# Reading a minibinder interface on a DUF4304 protein

The starting design is a 78-residue minibinder that rests its second and fifth helices against a DUF4304 domain-containing protein from Actinomadura. Structures and effects on binding are all computational judgments drawn from predicted interfaces, not measurements.

Target sequence: MLKDQIAPALREMGFRGSGQTYSLDVPDHWAMIGFQRSYWAAPDVISFTINVLAFSKADWDQRREQRSHLPEQPNPNRYYAPNVLWQHRIGHLLPPKPRDVWWQLKDGEPTEVVAREVIAGVRDHVLPAIRQQTTP

Starting binder: MDYAKEAKKLLKTEKGAEKFFEYISEDVQDNEEAIRKFYNKLSEGDKKLLKKRLKEYIKKIDQFLARQAAMVLYKIIR

Folding the sequences together gives this model.
């Protein structure tokens, strides 16, 4: 499902990557989305959400100087405290108000409605938010 | 880092607890062993207070990634 329906749309929007992590090529910034599966989901159900980050590479490198275990590239599915870097789960960005949005995919059921909702959410709300955070 | 000393101080208030949960969140995600060691050394009273403050924090926090880290902590210590 992610590779067949969502990934082509993400690539059309300018994202590169595969699997769980996608990046936009934004100068001097990490601009990324991550697909996060639920730790609690039943074996025949995929429950997932999307996490978003957008912050300067300089800020990330400065943090890495103080915390040498941090990876060269941030993981959009990880929370980086203290909460001064721009990171949000997609439900924070969706109208009408912040709520924790998760999608469900049950084995054998149609996936098109979920794929369309995800694509629209990323195109209409995530991408503009990233661009706002990364534009002077 | 002395989580037991900081917990004793910060968990006394709801606002202090918020600071504590931010403070510990990186190790919660990266170092479950350190978190289990910290928790196992707490008195029974401090364990009860920690769980109480954590439940309050999870309900209140609207940064969903911070809530996620807090829920991992809850799983480690239950």
């Amino acid at each position: 499902m992610l590779k067949d329906q969502i990934a082509p749309a993400l690539r059309e929007m300018g994202f590169r990557g595969s699997g769980q992590t996608y990046s936009l090529d934004v100068p001097d910034h990490w601009a990324m989305i991550g697909f996060q599966r639920s730790y609690w989901a039943a074996p025949d159900v995929i429950s997932f959400t999307i996490n978003v980050l957008a912050f300067s590479k300089a800020d990330w490198d400065q943090r890495r100087e103080q915390r040498s275990h941090l990876p060269e590239q941030p993981n959009p599915n990880r929370y980086y405290a203290p909460n001064v870097l721009w990171q949000h789960r997609i439900g924070h960005l969706l109208p009408p108000k912040p709520r924790d949005v998760w999608w469900q995919l049950k084995d054998g059921e149609p996936t098109e409605v979920v794929a369309r909702e995800v694509i629209a959410g990323v195109r209409d709300h995530v991408l503009p938010a990233i661009r706002q955070q990364t534009t002077p | 880092m002395d989580y037991a000393k900081e917990a004793k101080k910060l968990l006394k208030t709801e606002k202090g607890a918020e600071k504590f949960f931010e403070y510990i969140s990186e190790d919660v995600q990266d170092n479950e062993e350190a978190i289990r060691k910290f928790y196992n050394k707490l008195s029974e009273g401090d364990k009860k207070l920690l769980k109480k403050r954590l439940k309050e924090y999870i309900k209140k926090i609207d940064q969903f990634l911070a809530r996620q880290a807090a829920m991992v902590l809850y799983k480690i210590i239950r």

On binder helix 2, Glu22, Ser25 and Gln29 gather around target Tyr79, while Glu26 and Asp30 form salt bridges with target Arg67 and Arg78, respectively. On helix 5, Phe64 lies against target Arg89, Gly91, His92 and the Pro98–Asp100 loop, and Leu65 against target Asn51, Tyr79, Gln87 and His88.

Every mutation is in the binder. Each variant is built on and compared with the incumbent, the best design so far.

## 1. Glu26Gln/Gln29Ile

Problem: Is Glu26Gln/Gln29Ile predicted to help, hurt or be neutral?

Solution: It hurts badly, and no reliable pose emerges. Gln26 lacks the charge that paired with target Arg67, and Ile29 lacks the amide that bonded to target Tyr79's backbone. Either loss could matter.

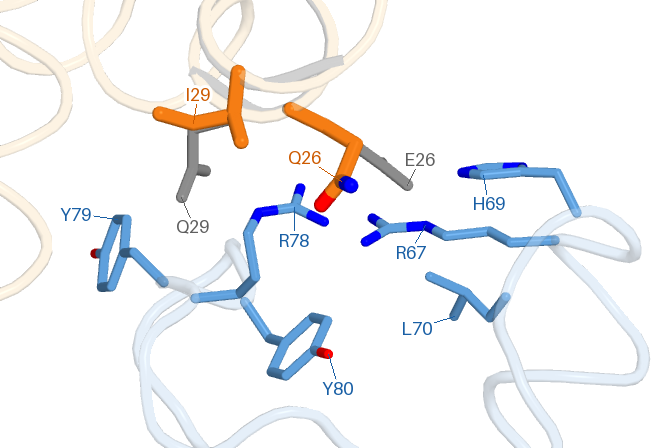
Glu26Gln/Gln29Ile overlaid on the earlier pose near target Arg67 and Tyr79, with old side chains gray, new ones orange and target residues blue. These views use one predicted model apiece and draw its polar contacts as dashes; the discussion ignores those that don't recur across predictions.

## 2. Glu26Gln/Gln29Lys

Problem: Is Glu26Gln/Gln29Lys good or bad for predicted binding?

Solution: Very bad, with the binder's placement uncertain. The Glu26 salt bridge is again forfeited, and Lys29 puts positive charge where glutamine lay against target Arg78, possibly adding repulsion.

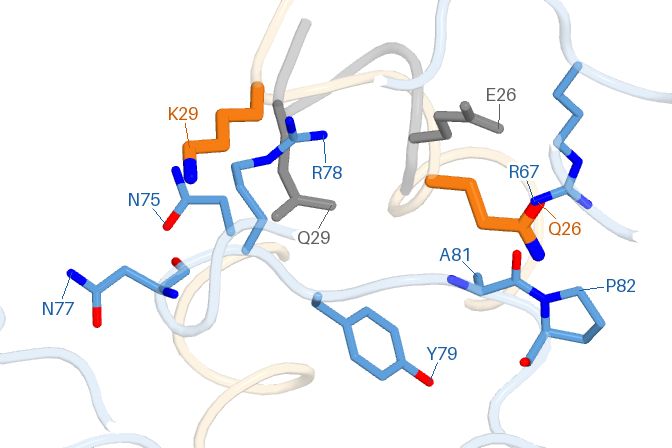
Glu26Gln/Gln29Lys overlaid on the earlier pose near target Arg67, Arg78 and Tyr79.

## 3. Glu22Ala/Gln29Glu/Gln68Ser

Problem: Would Glu22Ala/Gln29Glu/Gln68Ser be expected to bind better or worse than the incumbent?

Solution: Worse, and its pose is unreliable. Alanine cannot make Glu22's hydrogen bond to target Tyr79, Glu29 lacks glutamine's hydrogen-bond donor, and serine is shorter than Gln68, which reached target Gln36 and Arg89. Their effects cannot be separated.

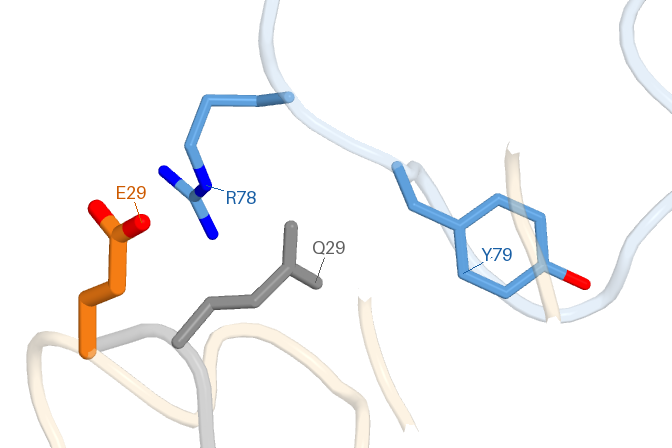
Gln29Glu overlaid on the earlier pose near target Arg78 and Tyr79.

## 4. Gln29Ile/Phe64Leu/Ala66Lys

Problem: Is it true that Gln29Ile/Phe64Leu/Ala66Lys leaves predicted binding unaffected?

Solution: No, it drops sharply, and no convincing complex appears. Besides losing the Gln29 amide, the binder gives up the ring that covered target Arg89 and His92. Lys66 may also crowd target Tyr79, where alanine fitted.

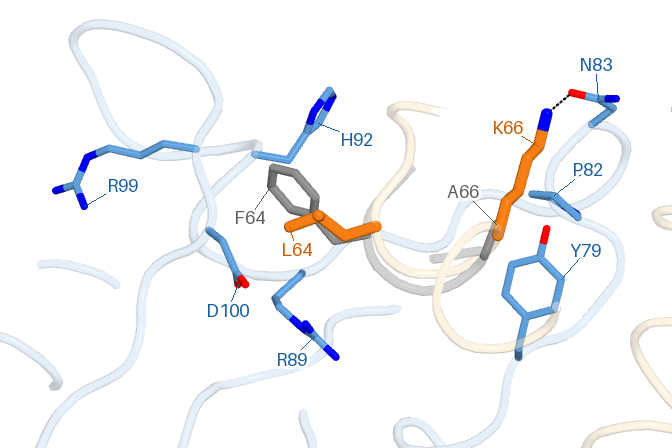
Phe64Leu and Ala66Lys near target Tyr79, Arg89 and His92.

## 5. Gln29Ser/Gln68Val/Lys75Arg

Problem: Does Gln29Ser/Gln68Val/Lys75Arg send predicted binding up, down or leave it flat?

Solution: Far down, with no dependable pose. Ser29 may be too short to reach target Tyr79's backbone, and valine cannot reproduce Gln68's hydrogen bonds. Arg75 keeps the charge of the lysine that touched target Trp40, but its effect is unknown.

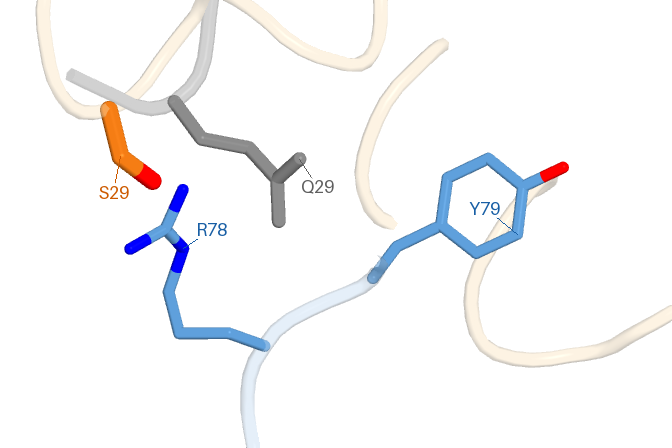
Gln29Ser overlaid on the earlier pose near target Arg78 and Tyr79.

## 6. Glu26Tyr/Ala66Ser

Problem: Rate the predicted effect of Glu26Tyr/Ala66Ser: helpful, harmful or neutral?

Solution: Very harmful, leaving the docking in doubt. A bulky neutral ring replaces the acid that engaged target Arg67 and His69, while serine adds polarity where Ala66 touched target Tyr79. The lost salt bridge is a plausible cause.

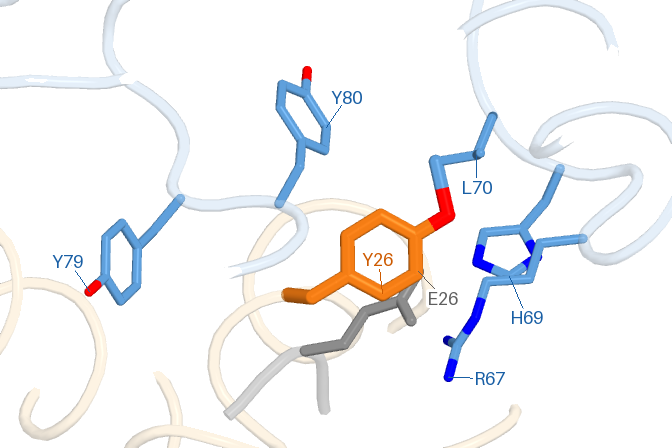
Glu26Tyr near target Arg67, His69 and Tyr79.

## 7. Glu22Gln/Gln68Gly

Problem: Good or bad for modelled binding: Glu22Gln/Gln68Gly?

Solution: Good, and this becomes the incumbent. Glu22 lay against and hydrogen-bonded to target Tyr79. Gln22 bonds to that residue through its own backbone, packs against target Pro82 and Asn83, and bonds to Asn83's backbone, perhaps because an amide can donate as well as accept.

Gly68 gives up the hydrogen bonds to target Gln36 and Arg89, only grazing the latter. Elsewhere, binder Tyr23 gains target Arg67 and Ala81, and binder Glu26 meets target Tyr79 as binder Gln63 leaves it. The gain belongs to the pair of mutations.

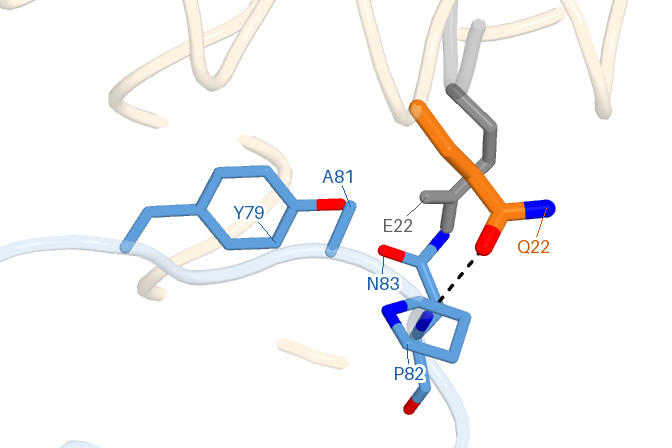
Glu22Gln near target Tyr79, Pro82 and Asn83.

## 8. Gln63Asn/Phe64His

Problem: Should Gln63Asn/Phe64His bind better or worse than the incumbent in the model?

Solution: Better, so both mutations carry forward. Asn63 keeps the hydrogen bond to target Gln87's backbone but sheds the packing there. His64 retains target Arg89, Arg99 and Asp100, losing His92 and Pro98. These thinner contacts do not explain the gain, though a new salt bridge from binder Glu26 to target Arg63 may contribute.

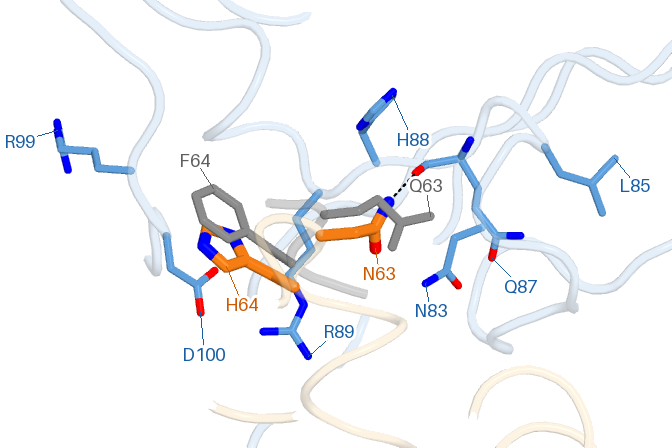
Gln63Asn/Phe64His near target Gln87, Arg89, Arg99 and Asp100.

## 9. Gln22Asn/Tyr23Glu

Problem: Is predicted binding indifferent to Gln22Asn/Tyr23Glu?

Solution: No, it falls steeply. The shorter Asn22 bonds to target Tyr79 instead of reaching Pro82 and Asn83. Tyr23 covered target Arg67 and Ala81, whereas Glu23 only brushes Ala81. Binder Tyr57 also loses its hydrogen bond to target Asn83, suggesting a looser hold on this loop.

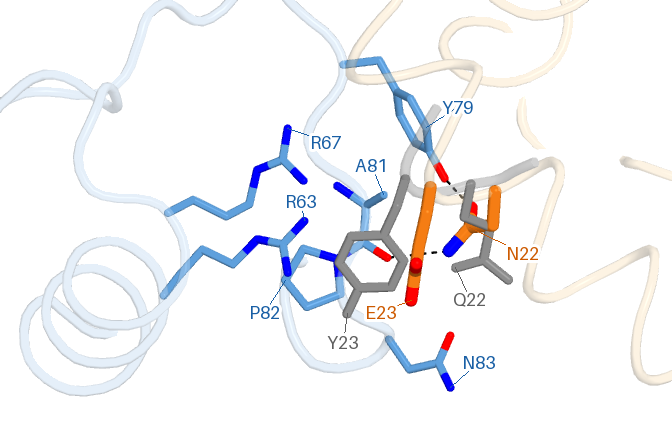
Gln22Asn/Tyr23Glu near target Arg67, Tyr79, Ala81 and Asn83.

## 10. Gln29His/Leu65Ile

Problem: Up, down or flat: where does Gln29His/Leu65Ile take predicted binding?

Solution: Well down. His29 still lies against target Arg78 but loses Gln29's hydrogen bonds to it and to Tyr79. Ile65 keeps leucine's partners and adds target Arg89, yet binder Gln22 and Tyr57 both lose their bonds to target Asn83. The extra packing apparently cannot offset the missing polar contacts.

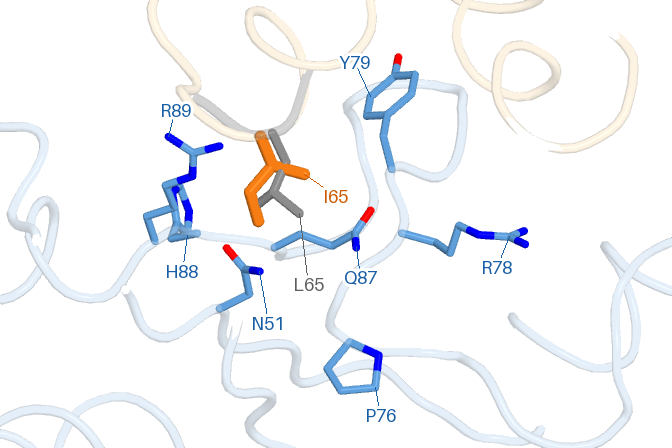
Leu65Ile near target Asn51, Tyr79, Gln87, His88 and Arg89.

## 11. Gln22Glu/Gln29Ile

Problem: Does Gln22Glu/Gln29Ile help, hurt or make no difference to computed binding?

Solution: It hurts greatly, and the pose is unresolved. Restoring Glu22 and introducing Ile29 removes the amides that bonded to the backbones of target Asn83 and Tyr79. Both may help position helix 2.

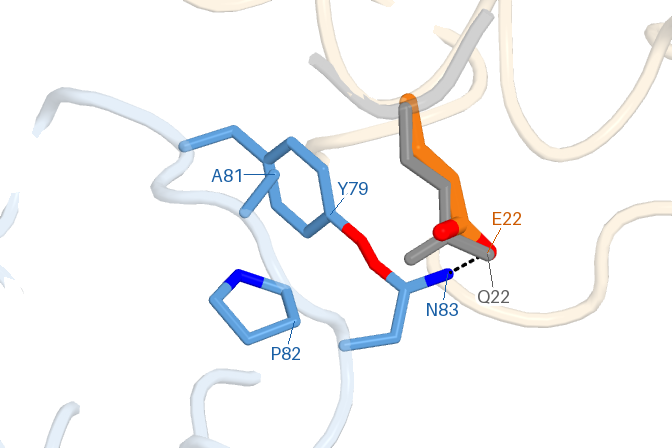
Gln22Glu near target Tyr79, Pro82 and Asn83.

## 12. Asp27Glu/Ala66Pro

Problem: Is Asp27Glu/Ala66Pro good or bad for expected binding?

Solution: Very bad, with no trustworthy placement. Glu27 keeps the charge that paired with target Arg67 but extends its reach. Proline removes a backbone NH and could distort helix 5 where Ala66 met target Tyr79. Neither is tested alone.

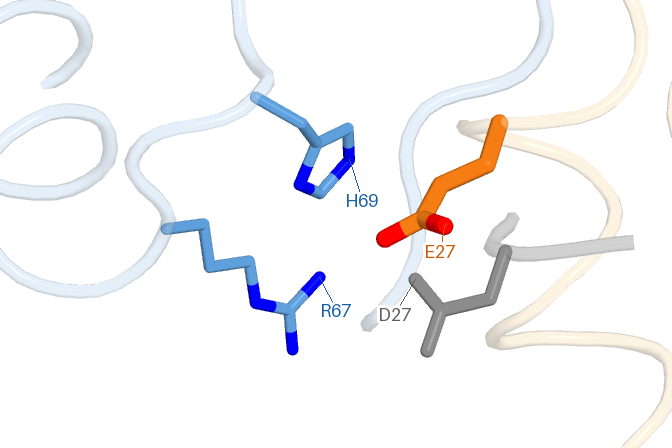
Asp27Glu near target Arg67 and His69.

## 13. Asn63Gly/His64Trp

Problem: Is Asn63Gly/His64Trp predicted to bind better or worse than the incumbent?

Solution: Much worse. Trp64 adds target His92 and Pro98 to histidine's partners, but Gly63 loses the bond to target Gln87 and makes no lasting contact. Binder Gln22 and Tyr57 also let go of target Asn83. A larger ring or a more flexible loop might shift the whole binder.

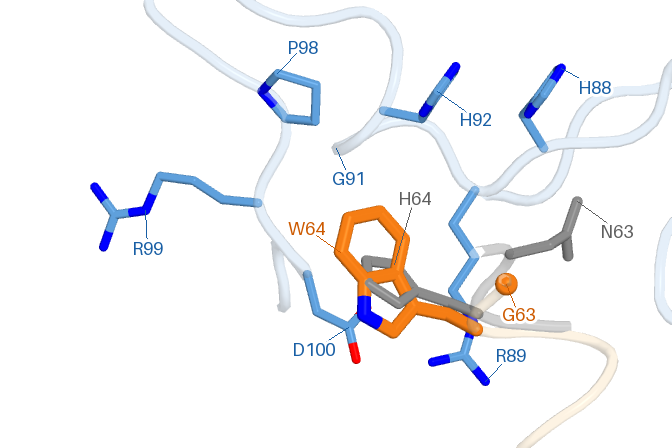
Asn63Gly/His64Trp near target Arg89, His92, Pro98 and Asp100.

## 14. Gln22Val/Glu26Phe/Asp27Trp

Problem: Is it true that Gln22Val/Glu26Phe/Asp27Trp leaves modelled binding unchanged?

Solution: No, it drops heavily, and no credible pose remains. Glu26 paired with target Arg63 and Arg67, Asp27 with Arg67, and Gln22 bonded to target Asn83. Hydrophobic replacements probably leave this charged, polar surface without suitable partners.

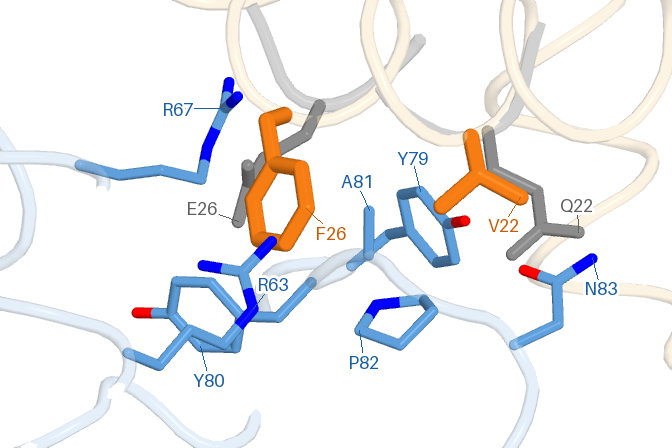
Gln22Val and Glu26Phe overlaid on the earlier pose near target Arg63, Arg67 and Asn83.

## 15. Tyr23Pro/Asp27Gly

Problem: Does predicted binding go up, go down or stay flat with Tyr23Pro/Asp27Gly?

Solution: Sharply down, with an uncertain pose. The ring against target Arg67 and Ala81 is removed, as is an acid paired with Arg67. Proline and glycine both tend to destabilize helices, so helix 2 itself may suffer.

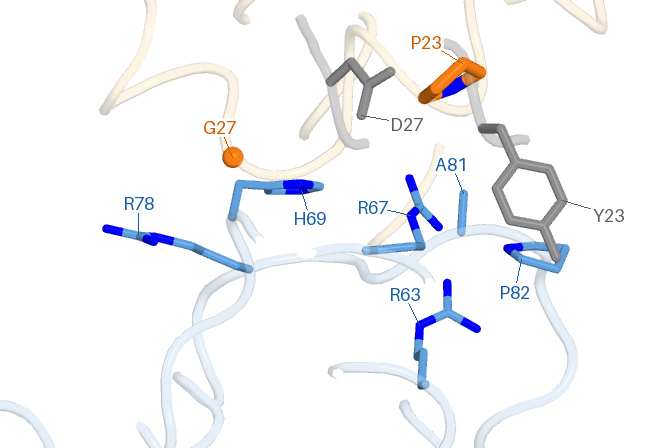
Tyr23Pro/Asp27Gly near target Arg67 and Ala81.

## 16. Tyr23Glu/Gln29Arg

Problem: Rate Tyr23Glu/Gln29Arg for predicted binding: helps, hurts or neutral?

Solution: It hurts severely, and the binder cannot be placed reliably. Glu23 gives up the ring against target Ala81. Arg29 replaces the amide bonded to target Tyr79 with a long cation that target Arg78 may repel.

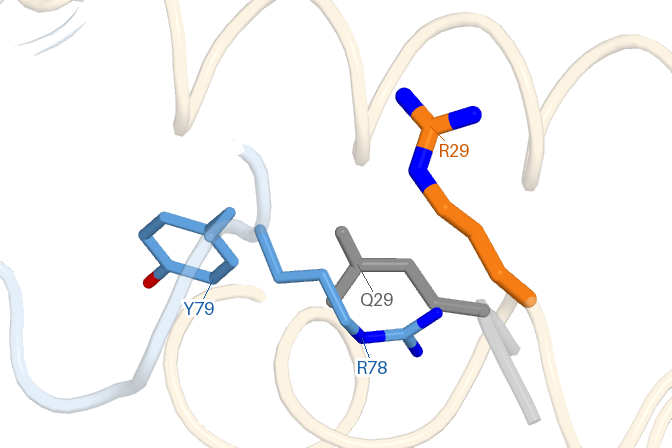
Gln29Arg overlaid on the earlier pose near target Arg78 and Tyr79.

## 17. Gln22Ile/Tyr23Glu

Problem: Good or bad for computed binding: Gln22Ile/Tyr23Glu?

Solution: Very bad. Ile22 packs against target Tyr79 and Ala81 instead of Pro82 and Asn83, and Glu23 trades tyrosine's packing for a salt bridge to target Arg67. Binder Glu26 leaves target Tyr79 and Ala81, gaining bonds to His69 and Arg78, while binder Asp30 packs against Arg78. These new contacts seem a poor exchange for the earlier grip on the loop.

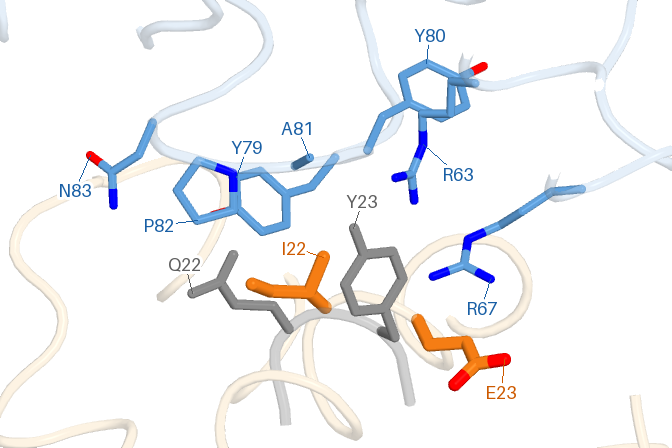
Gln22Ile/Tyr23Glu near target Arg67, Tyr79, Ala81 and Asn83.

## 18. His64Phe/Leu65Lys/Gly68Ser

Problem: Would His64Phe/Leu65Lys/Gly68Ser be expected to bind better or worse than the incumbent?

Solution: Better, making it the new incumbent. Phe64 recovers target His92 and Pro98. Lys65 gives up leucine's contact with target Tyr79, keeps Asn51, Gln87 and His88, and hydrogen-bonds to the backbones of Pro76 and Arg78. Its long chain can pack while its amine reaches backbone carbonyls.

Ser68 bonds to target Arg89, where glycine had no stable contact, although binder Gln29 loses its backbone bond to target Arg78. Any of the three mutations may contribute.

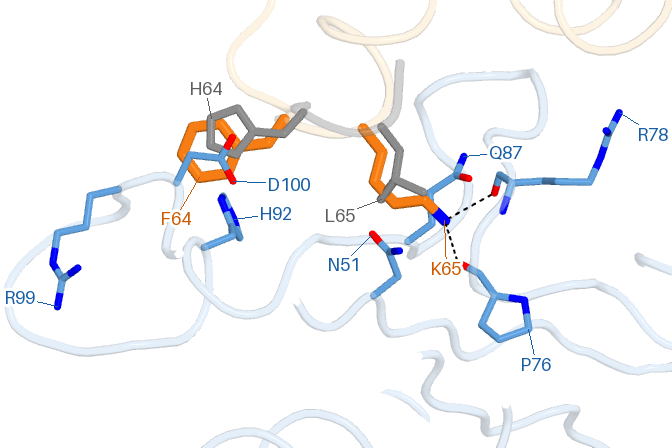
His64Phe and Leu65Lys near target Pro76, Arg78, His92 and Arg99.

## 19. Tyr23Ile/Phe64Leu/Lys65Met

Problem: Is it true that Tyr23Ile/Phe64Leu/Lys65Met has no effect on predicted binding?

Solution: No, it falls a long way. Ile23 only skims target Ala81, where tyrosine packed, and Arg67. Leu64 retains just target Arg89 and Asp100. Met65 packs more widely, including against target Asn77 and Tyr79, but cannot make lysine's hydrogen bonds. Binder Gln22 also loses target Asn83, and binder Ser25 loses target Tyr79, suggesting a broadly loosened fit.

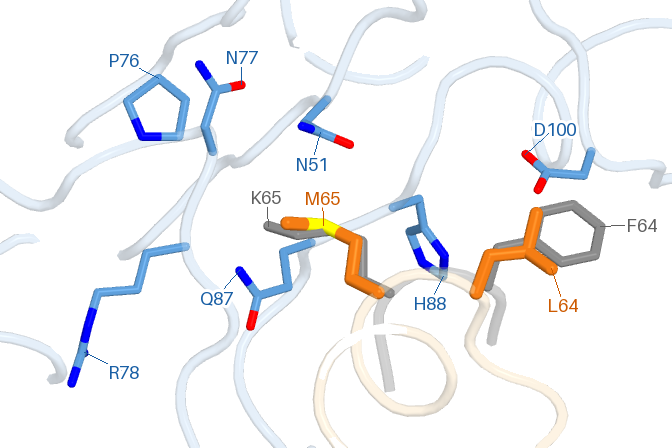
Phe64Leu and Lys65Met near target Pro76, Arg78, Gln87 and Asp100.

## What this target wants

The best design is variant 18, which carries Glu22Gln/Gln63Asn/Leu65Lys/Gln68Ser relative to the start. It is predicted to bind far better than the starting design, with a confidently modelled interface.

Final binder: MDYAKEAKKLLKTEKGAEKFFQYISEDVQDNEEAIRKFYNKLSEGDKKLLKKRLKEYIKKIDNFKARSAAMVLYKIIR

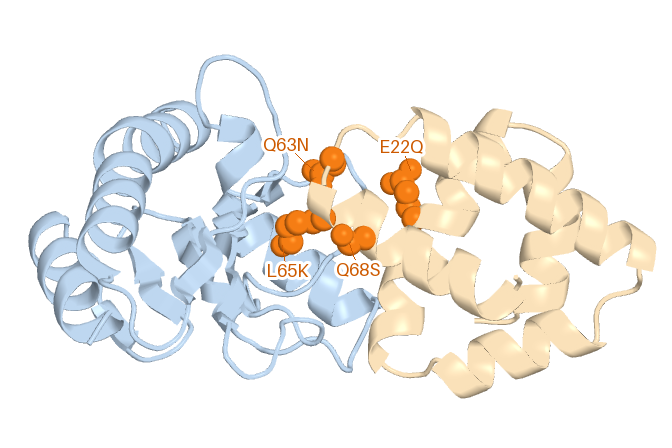
The final complex, with the target pale blue, the binder pale orange and side chains that differ from the start as orange spheres.

Because mutations always come in groups, these preferences are inferences. On binder helix 2, the predictions favor acids at 26, 27 and 30, facing target Arg63, Arg67 and Arg78. They favor glutamines at 22 and 29 to bond to the backbones of target Asn83 and Tyr79, and tyrosine at 23 against target Ala81. Binder Tyr57 adds a further bond to target Asn83.

Around binder helix 5, they favor asparagine at 63 for target Gln87's backbone and a single aromatic ring at 64, phenylalanine or histidine, against target Arg89, Arg99 and Asp100. The best combination adds lysine at 65 to reach the target backbone, alanine at 66 against target Tyr79, and serine at 68 beside target Arg89.

The predictions argue against replacing binder Gln29, Glu26, Tyr23 or Ala66, since every variant that does so fares worse. They also discourage proline in the contact helices, and trading hydrogen bonds to the target backbone for extra hydrophobic packing.